The target is an HTH merR-type domain-containing protein from Actinomycetes.

Target sequence: MGELLRIGEVAARAGVSTRTVDFYTSLGLLTPSGRTSGNFRLYEPDVVQRIHAIRRLEADGVALDDIARALRTPDADHLAQLLDQLSQDLHALRAALPSADPEVHGLLTAIATRIRSLVLTALQIATDLSPPV

Starting binder: SNVDFDALSPEEQEDYLRMQALLGRFDERIAEVTEAWRLMMRKAAGGSPLYEEIAEILKRRIVHLAAIKAYLAGQ

Folding the sequences together gives this model.
Amino acid sequence: MGELLRIGEVAARAGVSTRTVDFYTSLGLLTPSGRTSGNFRLYEPDVVQRIHAIRRLEADGVALDDIARALRTPDADHLAQLLDQLSQDLHALRAALPSADPEVHGLLTAIATRIRSLVLTALQIATDLSPPV
Amino acid sequence: SNVDFDALSPEEQEDYLRMQALLGRFDERIAEVTEAWRLMMRKAAGGSPLYEEIAEILKRRIVHLAAIKAYLAGQ
């Protein structure tokens, strides 16, 4: 369980404003774990790591709305759905390969192969999951 | 990550390390797909519908990988 953090502490540790934490929360990218008696939101400490991941994706040009849609389904049933969607999108990528330039083929094939390997590993771990340590 | 590794049992330590390694593999894959996506975006700049389509597929992969990583990190 560990110590829960108020929004100000999350913001300080993540290097963002409390407005940014609030905005990400309103989009469903962050989920509060509870509230204080003063009605302030509380977060698990791993929210700081999640904020860092969100900001890396934003810096790489991924639209925040796309990030929000992908992250709003964080339970085990939705993990299986996300893994299935990943497999279907790998199929779509492979269908595009015959039309791509030959120098692109090797790159896309390597990416698809490594993603498939990772998906299989994540699925195996997900079937064995218990609460995080 | 304020986990006290030394307080974990040997089995818990092994599980923790396996999870950290898995999260790192997600980071590596996200980085790879991001670079491929940037390359496809450059190829699409000349007005290629093919490379635009490939870029959109790769973009969805980045988002899905990040979502799966975030779920696993919260476990």
């Amino acid at each position: 369980m560990g110590e829960l953090l108020r929004i100000g502490e999350v913001a300080a540790r993540a290097g963002v404003s409390t407005r940014t934490v609030d905005f990400y929360t309103s989009l469903g990218l962050l989920t509060p774990s509870g509230r204080t008696s003063g009605n302030f939101r509380l977060y698990e400490p791993d929210v700081v790591q999640r904020i860092h991941a969100i900001r890396r994706l934003e810096a790489d040009g991924v639209a925040l709305d796309d990030i929000a849609r992908a992250l709003r389904t964080p339970d085990a049933d939705h993990l299986a759905q996300l893994l299935d969607q990943l497999s279907q999108d790998l199929h779509a990528l492979r269908a595009a390969l015959p039309s791509a330039d030959p120098e692109v083929h090797g790159l896309l094939t390597a990416i698809a192969t490594r993603i498939r390997s990772l998906v299989l590993t994540a699925l195996q771990i997900a079937t064995d999951l218990s609460p995080p340590v | 990550s304020n986990v006290d590794f030394d307080a974990l049992s040997p089995e818990e330590q092994e599980d923790y390390l396996r999870m950290q390694a898995l999260l790192g593999r997600f980071d590596e894959r996200i980085a790879e797909v991001t670079e491929a996506w940037r390359l496809m975006m450059r190829k699409a700049a000349g007005g290629s519908p093919l490379y635009e389509e490939i870029a959109e597929i790769l973009k969805r992969r980045i988002v899905h990988l990040a979502a799966i990583k975030a779920y696993l990190a919260g476990q």

Every structure and binding effect described here is a computational prediction, not a measurement.

## Candidate 1: R25E

The binder's Arg25, on helix 1, rests against the target's Leu118. The predicted affinity with R25E roughly equals that of the incumbent, the best design so far, so the starting binder stays. Glu25 only grazes Leu118, suggesting that neither this contact nor the positive charge matters much.

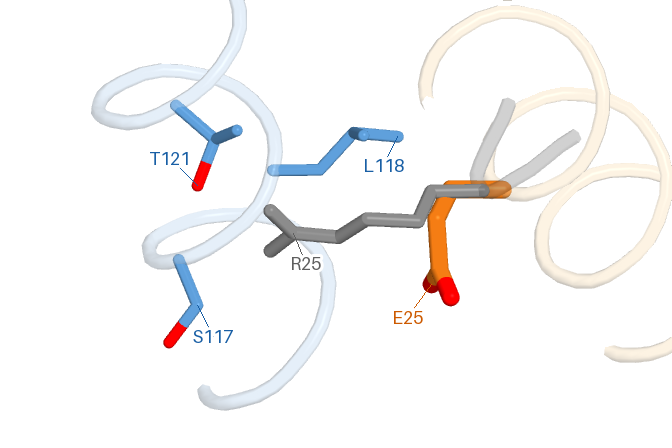
R25E near the target's Ser117, Leu118 and Thr121, with the old side chain gray, the new one orange and target residues blue. Throughout, dashed lines are the polar contacts of just the one model drawn; the description keeps to bonds found in a majority of the models.

## Candidate 2: I68P

Ile68, on the binder's helix 2, packs against the target's Leu79 and Leu82. In the I68P variant, the modelled hold on the target is weaker, and the mutation is dropped. No reliable pose emerges. Proline lacks a backbone NH for helical hydrogen bonding, so it probably distorts the helix as well as removing greasy bulk.

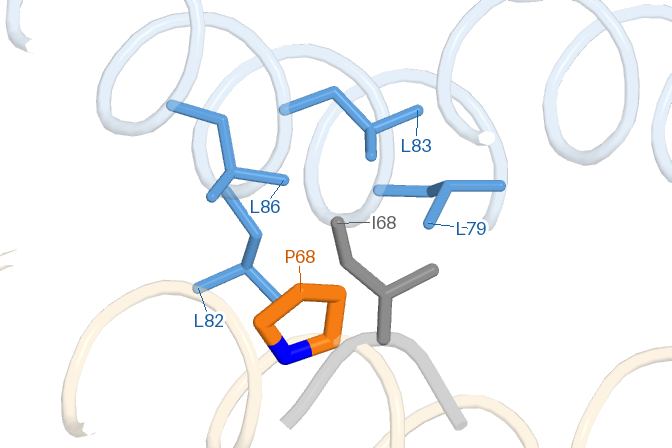
I68P with the target's Leu79, Leu82, Leu83 and Leu86.

## Candidate 3: R25Y+F26L

Binder residues Arg25 and Phe26 both touch the target's Leu118, and Phe26 also reaches Ala122. R25Y+F26L is expected to weaken the complex and is set aside. The pose is uncertain. Leucine may cover this nonpolar patch less well than a phenyl ring, though the tyrosine could also be responsible.

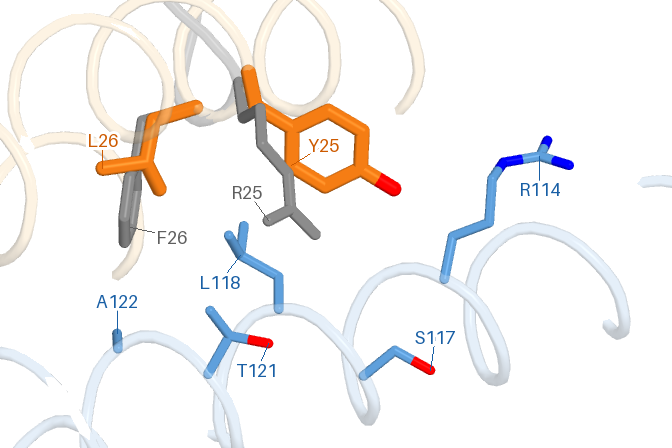
R25Y+F26L with the target's Arg114, Ser117, Leu118, Thr121 and Ala122.

## Candidate 4: Y16L

Tyr16, on the binder's helix 1, has no lasting contact with the target. With Y16L, predicted binding is on par with the incumbent, which stays. Leu16 finds no steady partner either. The pose shifts, parting the binder's Tyr51 and Ala67 from the target's Val104 and Leu71, apparently at little cost.

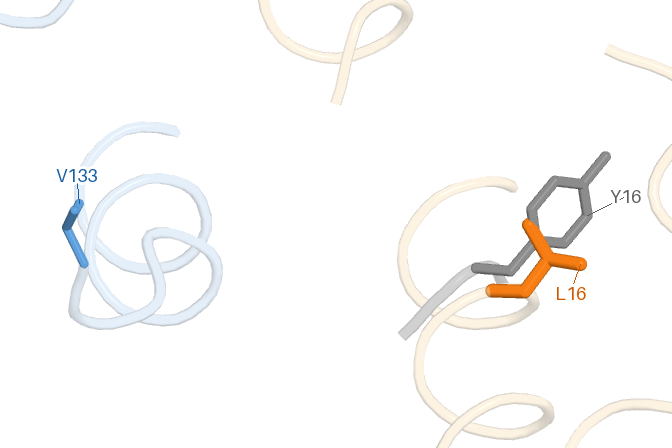
Y16L with the target's Val133.

## Candidate 5: R38Q

Arg38, on the binder's helix 1, forms a salt bridge with the target's Asp60. The computed affinity with R38Q about matches the incumbent's, so arginine stays. Gln38 makes no stable contact, and neighboring Trp37 also leaves Asp60. This particular bridge seems dispensable, perhaps because pairing the charges barely repays the cost of pulling them from water.

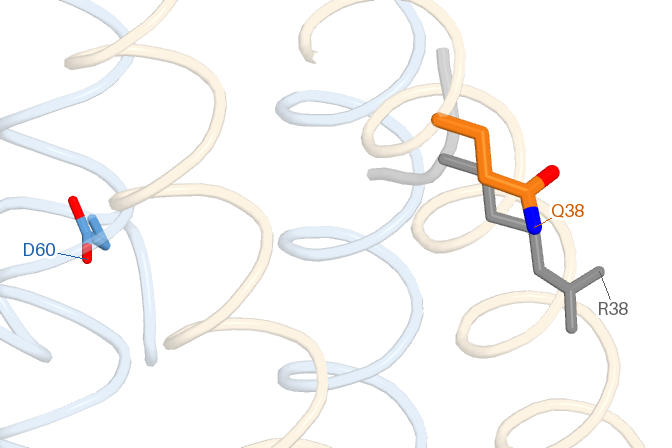
R38Q with the target's Asp60.

## Candidate 6: Y71F

Late in helix 2, the binder's Tyr71 lies against the target's Pro74, Asp75 and Leu79. The Y71F variant's predicted grip is essentially unchanged, and it is not adopted. Phe71 keeps Pro74 and Leu79 but loses Asp75, so the hydroxyl appears optional as long as the ring remains.

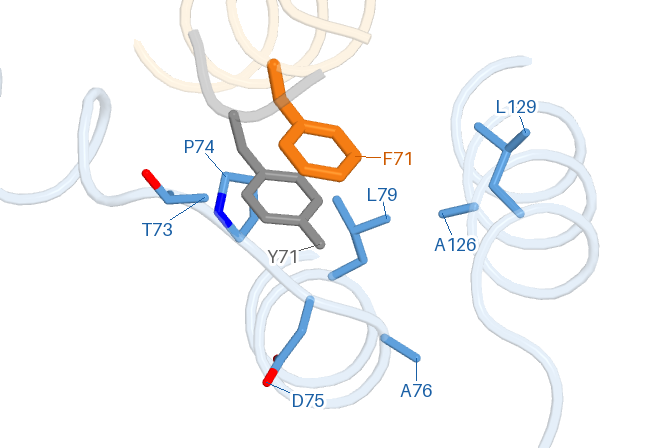
Y71F with target residues including Pro74, Asp75 and Leu79.

## Candidate 7: L22P+A36R

On the binder's helix 1, Leu22 touches the target's Ile125 and Ala36 touches its Leu107. L22P+A36R is expected to weaken the complex severely and is discarded. There is no dependable pose to inspect. Proline could kink the helix, while arginine brings a long, charged chain to a small nonpolar contact, and either might explain the loss.

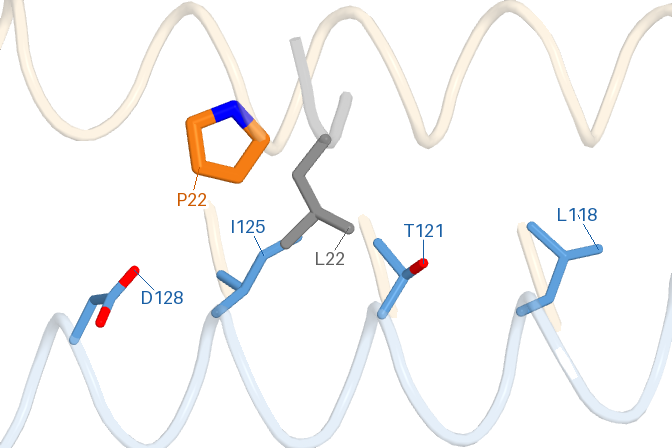
L22P with the target's Leu118, Thr121, Ile125 and Asp128.

## Candidate 8: L65R+Y71F

On helix 2, the binder's Leu65 meets the target's Ile115, while Tyr71 meets Pro74, Asp75 and Leu79. L65R+Y71F is predicted to make a far poorer binder, so the incumbent stays. The model cannot place it confidently. Since Y71F alone is neutral, L65R is the likely cause, plausibly by forcing a charge into a hydrophobic contact.

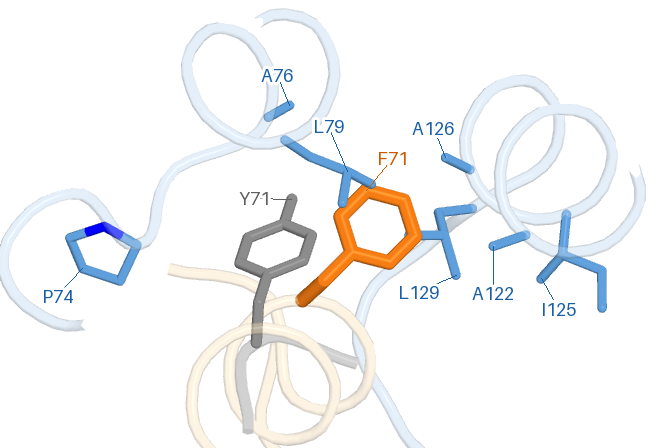
Y71F, with the variant laid onto the earlier design's pose, near target residues including Pro74, Ala76 and Leu79.

## Candidate 9: H64Y

His64, on the binder's helix 2, sits against the target's Leu82 and Gln85. Predicted affinity with H64Y is about level with the incumbent's, and histidine is retained. Tyr64 keeps Gln85 and trades Leu82 for Asp89. Other contacts come and go across the interface, and the gains and losses may simply cancel.

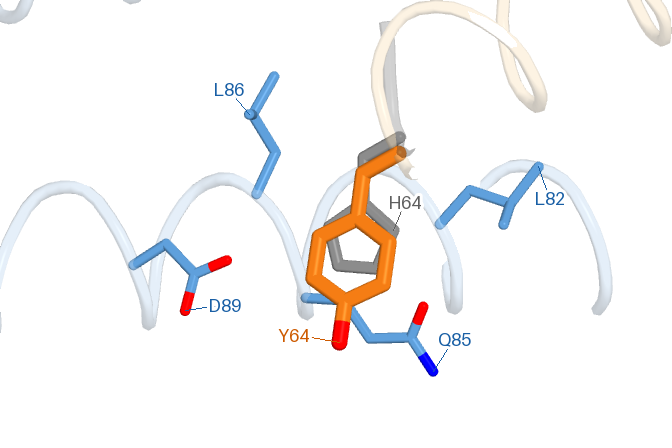
H64Y with the target's Leu82, Gln85, Leu86 and Asp89.

## Candidate 10: L22M+A67K

The binder's Leu22 contacts the target's Ile125, and Ala67, on helix 2, nestles against the target's Ala70 and Leu71. The L22M+A67K variant has a weaker computed hold and is dropped. Its placement is unclear. Lysine may be too large and polar for the alanine's spot, but the methionine's effect cannot be separated out.

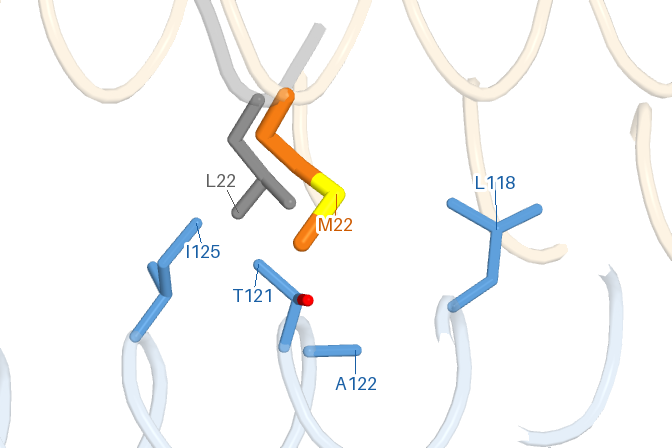
L22M with the target's Leu118, Thr121, Ala122 and Ile125.

## Candidate 11: Y51F+Y71E

On the binder's helix 2, Tyr51 hydrogen-bonds to the target's Asp101, including its backbone, and touches Val104. Tyr71 covers the target's Pro74, Asp75 and Leu79. Y51F+Y71E is expected to loosen the complex and is not kept. No trustworthy pose results. Phe51 lacks the hydrogen-bonding hydroxyl, and Glu71 replaces a ring with a negative charge near Asp75, so both could contribute.

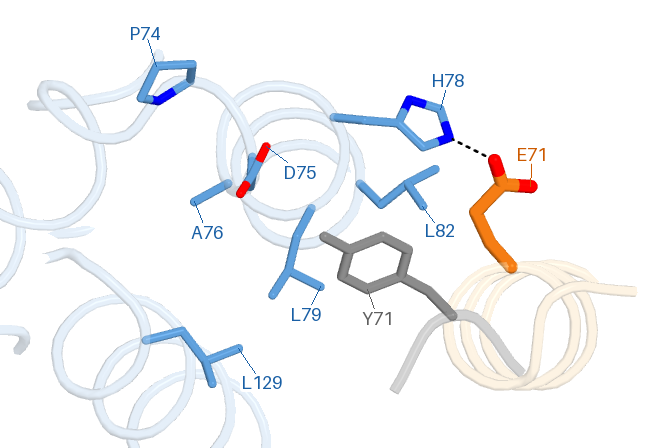
Y71E with target residues including Pro74, Asp75 and Leu79.

## Candidate 12: L22V+T34R

Along the binder's helix 1, Leu22 leans on the target's Ile125 and Thr34 on its Asp60. L22V+T34R is predicted to make a far better binder and becomes the incumbent.

Arg34 forms a salt bridge with Asp60, despite the like charge of the target's Arg56 nearby. The pose shifts: Val22 meets Ala122, while the binder's Met19 reaches Ile125 and Ala126 and its Phe26 reaches Val119. On helix 2, Ala67 and Ile68 lose the target's Leu71 and Leu79. The new charge pair and a reseated helix 1 may both help, but neither mutation is tested alone.

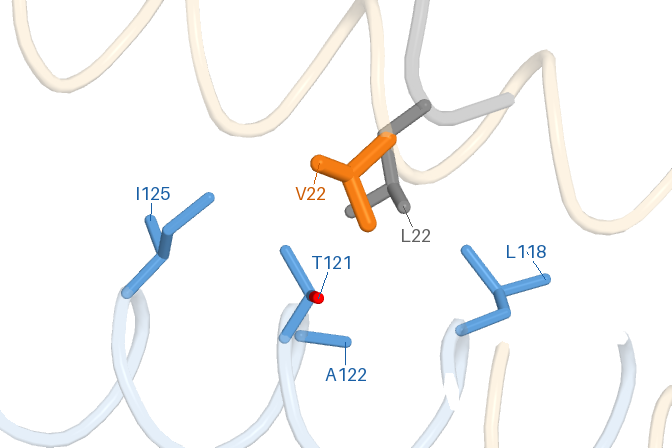
L22V with the target's Leu118, Thr121, Ala122 and Ile125.

## Candidate 13: Y51V

In the new incumbent, Tyr51 packs against the target's Ala100 and still hydrogen-bonds to Asp101. Computed affinity with Y51V falls far below the incumbent's, so tyrosine stays. The pose is unresolved. Valine has neither tyrosine's reach nor its hydroxyl, which suggests that Tyr51 anchors the binder to this target loop.

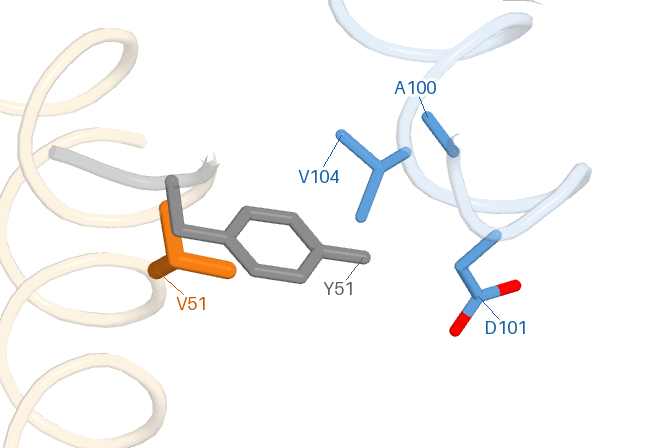
Y51V with the target's Ala100, Asp101 and Val104.

## Candidate 14: K43Y

Lys43, on the binder's helix 1, forms salt bridges with the target's Asp101 and Glu103 and touches Val104. The K43Y variant's predicted hold is much weaker, and it is discarded. Tyr43 hydrogen-bonds to Glu103 and keeps Val104, but a neutral ring probably cannot replace a positive charge on this acidic patch. Farther off, the binder's Asp15 and Met19 also lose their target contacts.

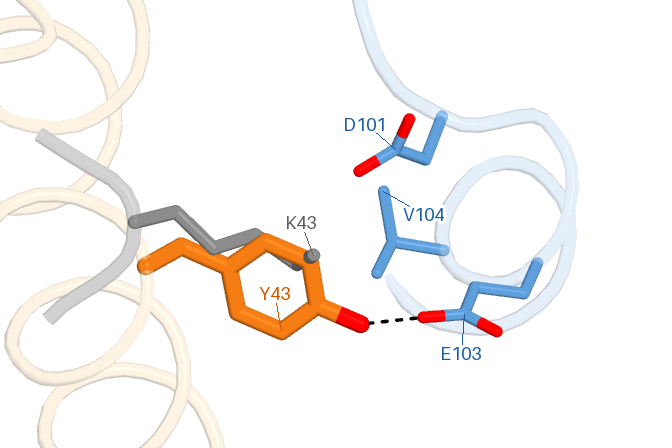
K43Y with the target's Asp101, Glu103 and Val104.

## Candidate 15: F26Q+L65V

The binder's Phe26 now spans the target's Leu118, Val119 and Ala122, while Leu65 touches Ile115. F26Q+L65V is expected to weaken the complex, so the incumbent stands. Gln26 contacts Leu118 and Thr121, Val65 moves to Leu118 and Val119, and the binder's Val22 loses Ala122. A polar amide and a shorter side chain probably cover this nonpolar face less well, though their effects are not isolated.

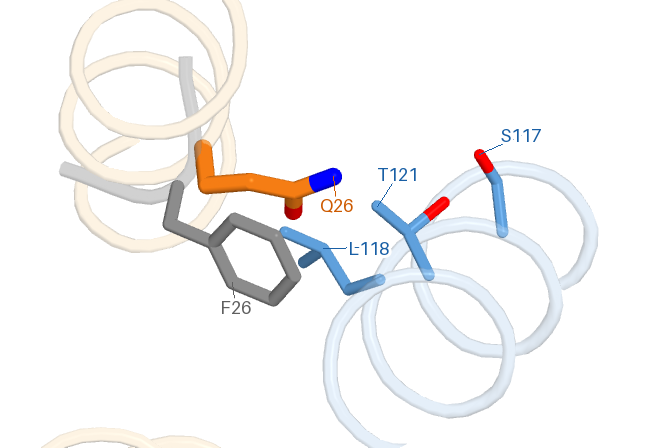
F26Q, with the old binder laid onto the new pose, beside the target's Ser117, Leu118 and Thr121.

## Candidate 16: R18L+L65A

Arg18, on the binder's helix 1, only brushes the target's Ile125 and Asp128, and Leu65 rests on Ile115. R18L+L65A is predicted to make a much poorer binder and is dropped. Leu18 packs against Ile125, but Ala65 has no steady contact. A gap at position 65 would fit the earlier results there, although losing the positive charge near Asp128 could also matter.

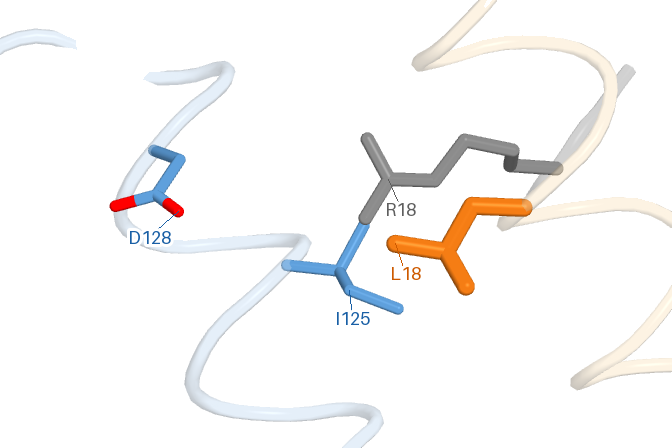
R18L with the target's Ile125 and Asp128.

## Candidate 17: R61V

Arg61, on the binder's helix 2, touches the target's Leu86 and Ile115 and forms a salt bridge with Asp89. Predicted affinity with R61V exceeds the incumbent's, and the mutation is carried forward.

Val61 gives up the bridge and Ile115 but still packs against Leu86 and Asp89. The binder's Leu58 gains Leu93, its Glu32 gains Ile111, and its His64 hydrogen-bonds to Gln85, while Met19, Phe26 and Val33 lose some packing. A compact nonpolar residue may let helix 2 settle better against the target's leucines.

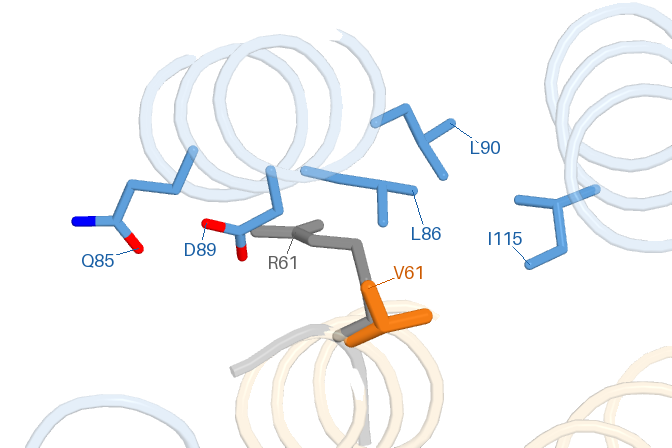
R61V with the target's Gln85, Leu86, Asp89, Leu90 and Ile115.

## Candidate 18: V33A

Val33, on the binder's helix 1, now only skims the target's Ile111 and Ile115. The V33A variant's modelled hold is about the same, so valine stays. Ala33 makes no lasting contact, and valine's marginal packing probably leaves little to lose.

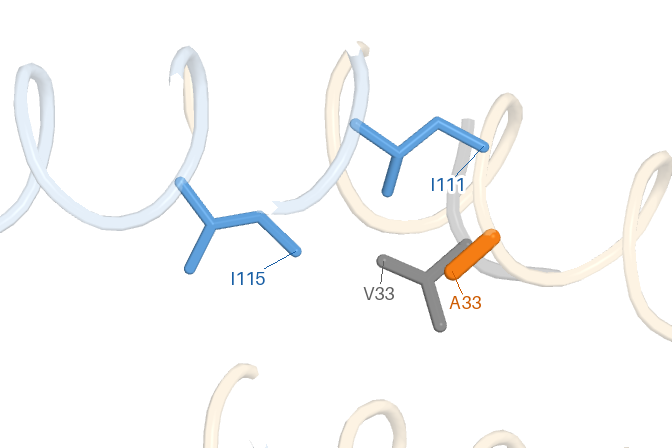
V33A with the target's Ile111 and Ile115.

## What this target wants

The best design carries L22V+T34R+R61V. It is predicted to bind far better than the starting binder, with a confidently modelled interface.

Final binder: SNVDFDALSPEEQEDYLRMQAVLGRFDERIAEVREAWRLMMRKAAGGSPLYEEIAEILKRVIVHLAAIKAYLAGQ

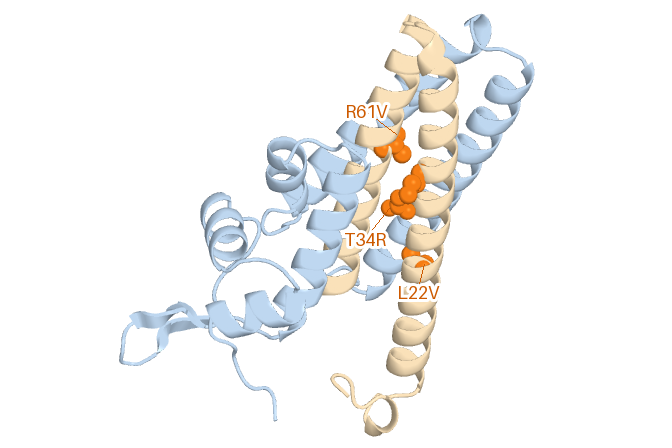
The final complex, with the target pale blue, the binder pale orange and side chains that differ from the start as orange spheres.

The predictions favor a hydrophobic core spread over both binder helices. Val22 and Phe26 cover the target's Leu118, Ala122 and Ile125, while Val61, Leu65 and Ile68 cover its Leu82, Leu86 and Ile115. Compact valine is preferred to arginine at position 61. Position 71 takes either tyrosine or phenylalanine against the target's Pro74 and Leu79.

Around that core, the predictions favor well-placed partners for the target's acidic residues. The clearest cases are the binder's Tyr51, which hydrogen-bonds to Asp101, and Lys43, which forms a salt bridge with it. Arg34 pairs with Asp60, though its benefit is seen only together with Val22. Salt bridges are not all equally valuable, since those from binder positions 38 and 61 can go without a predicted penalty. Positions 16, 25, 33 and 64 also tolerate the single mutations tried.

The predictions argue against proline in the binding helices, a small nonpolar residue at 51 and loss of the positive charge at 43. On the less direct evidence of paired mutations, they also disfavor shrinking Leu65, replacing Phe26, and putting charges into the nonpolar contacts at binder positions 36, 65, 67 and 71.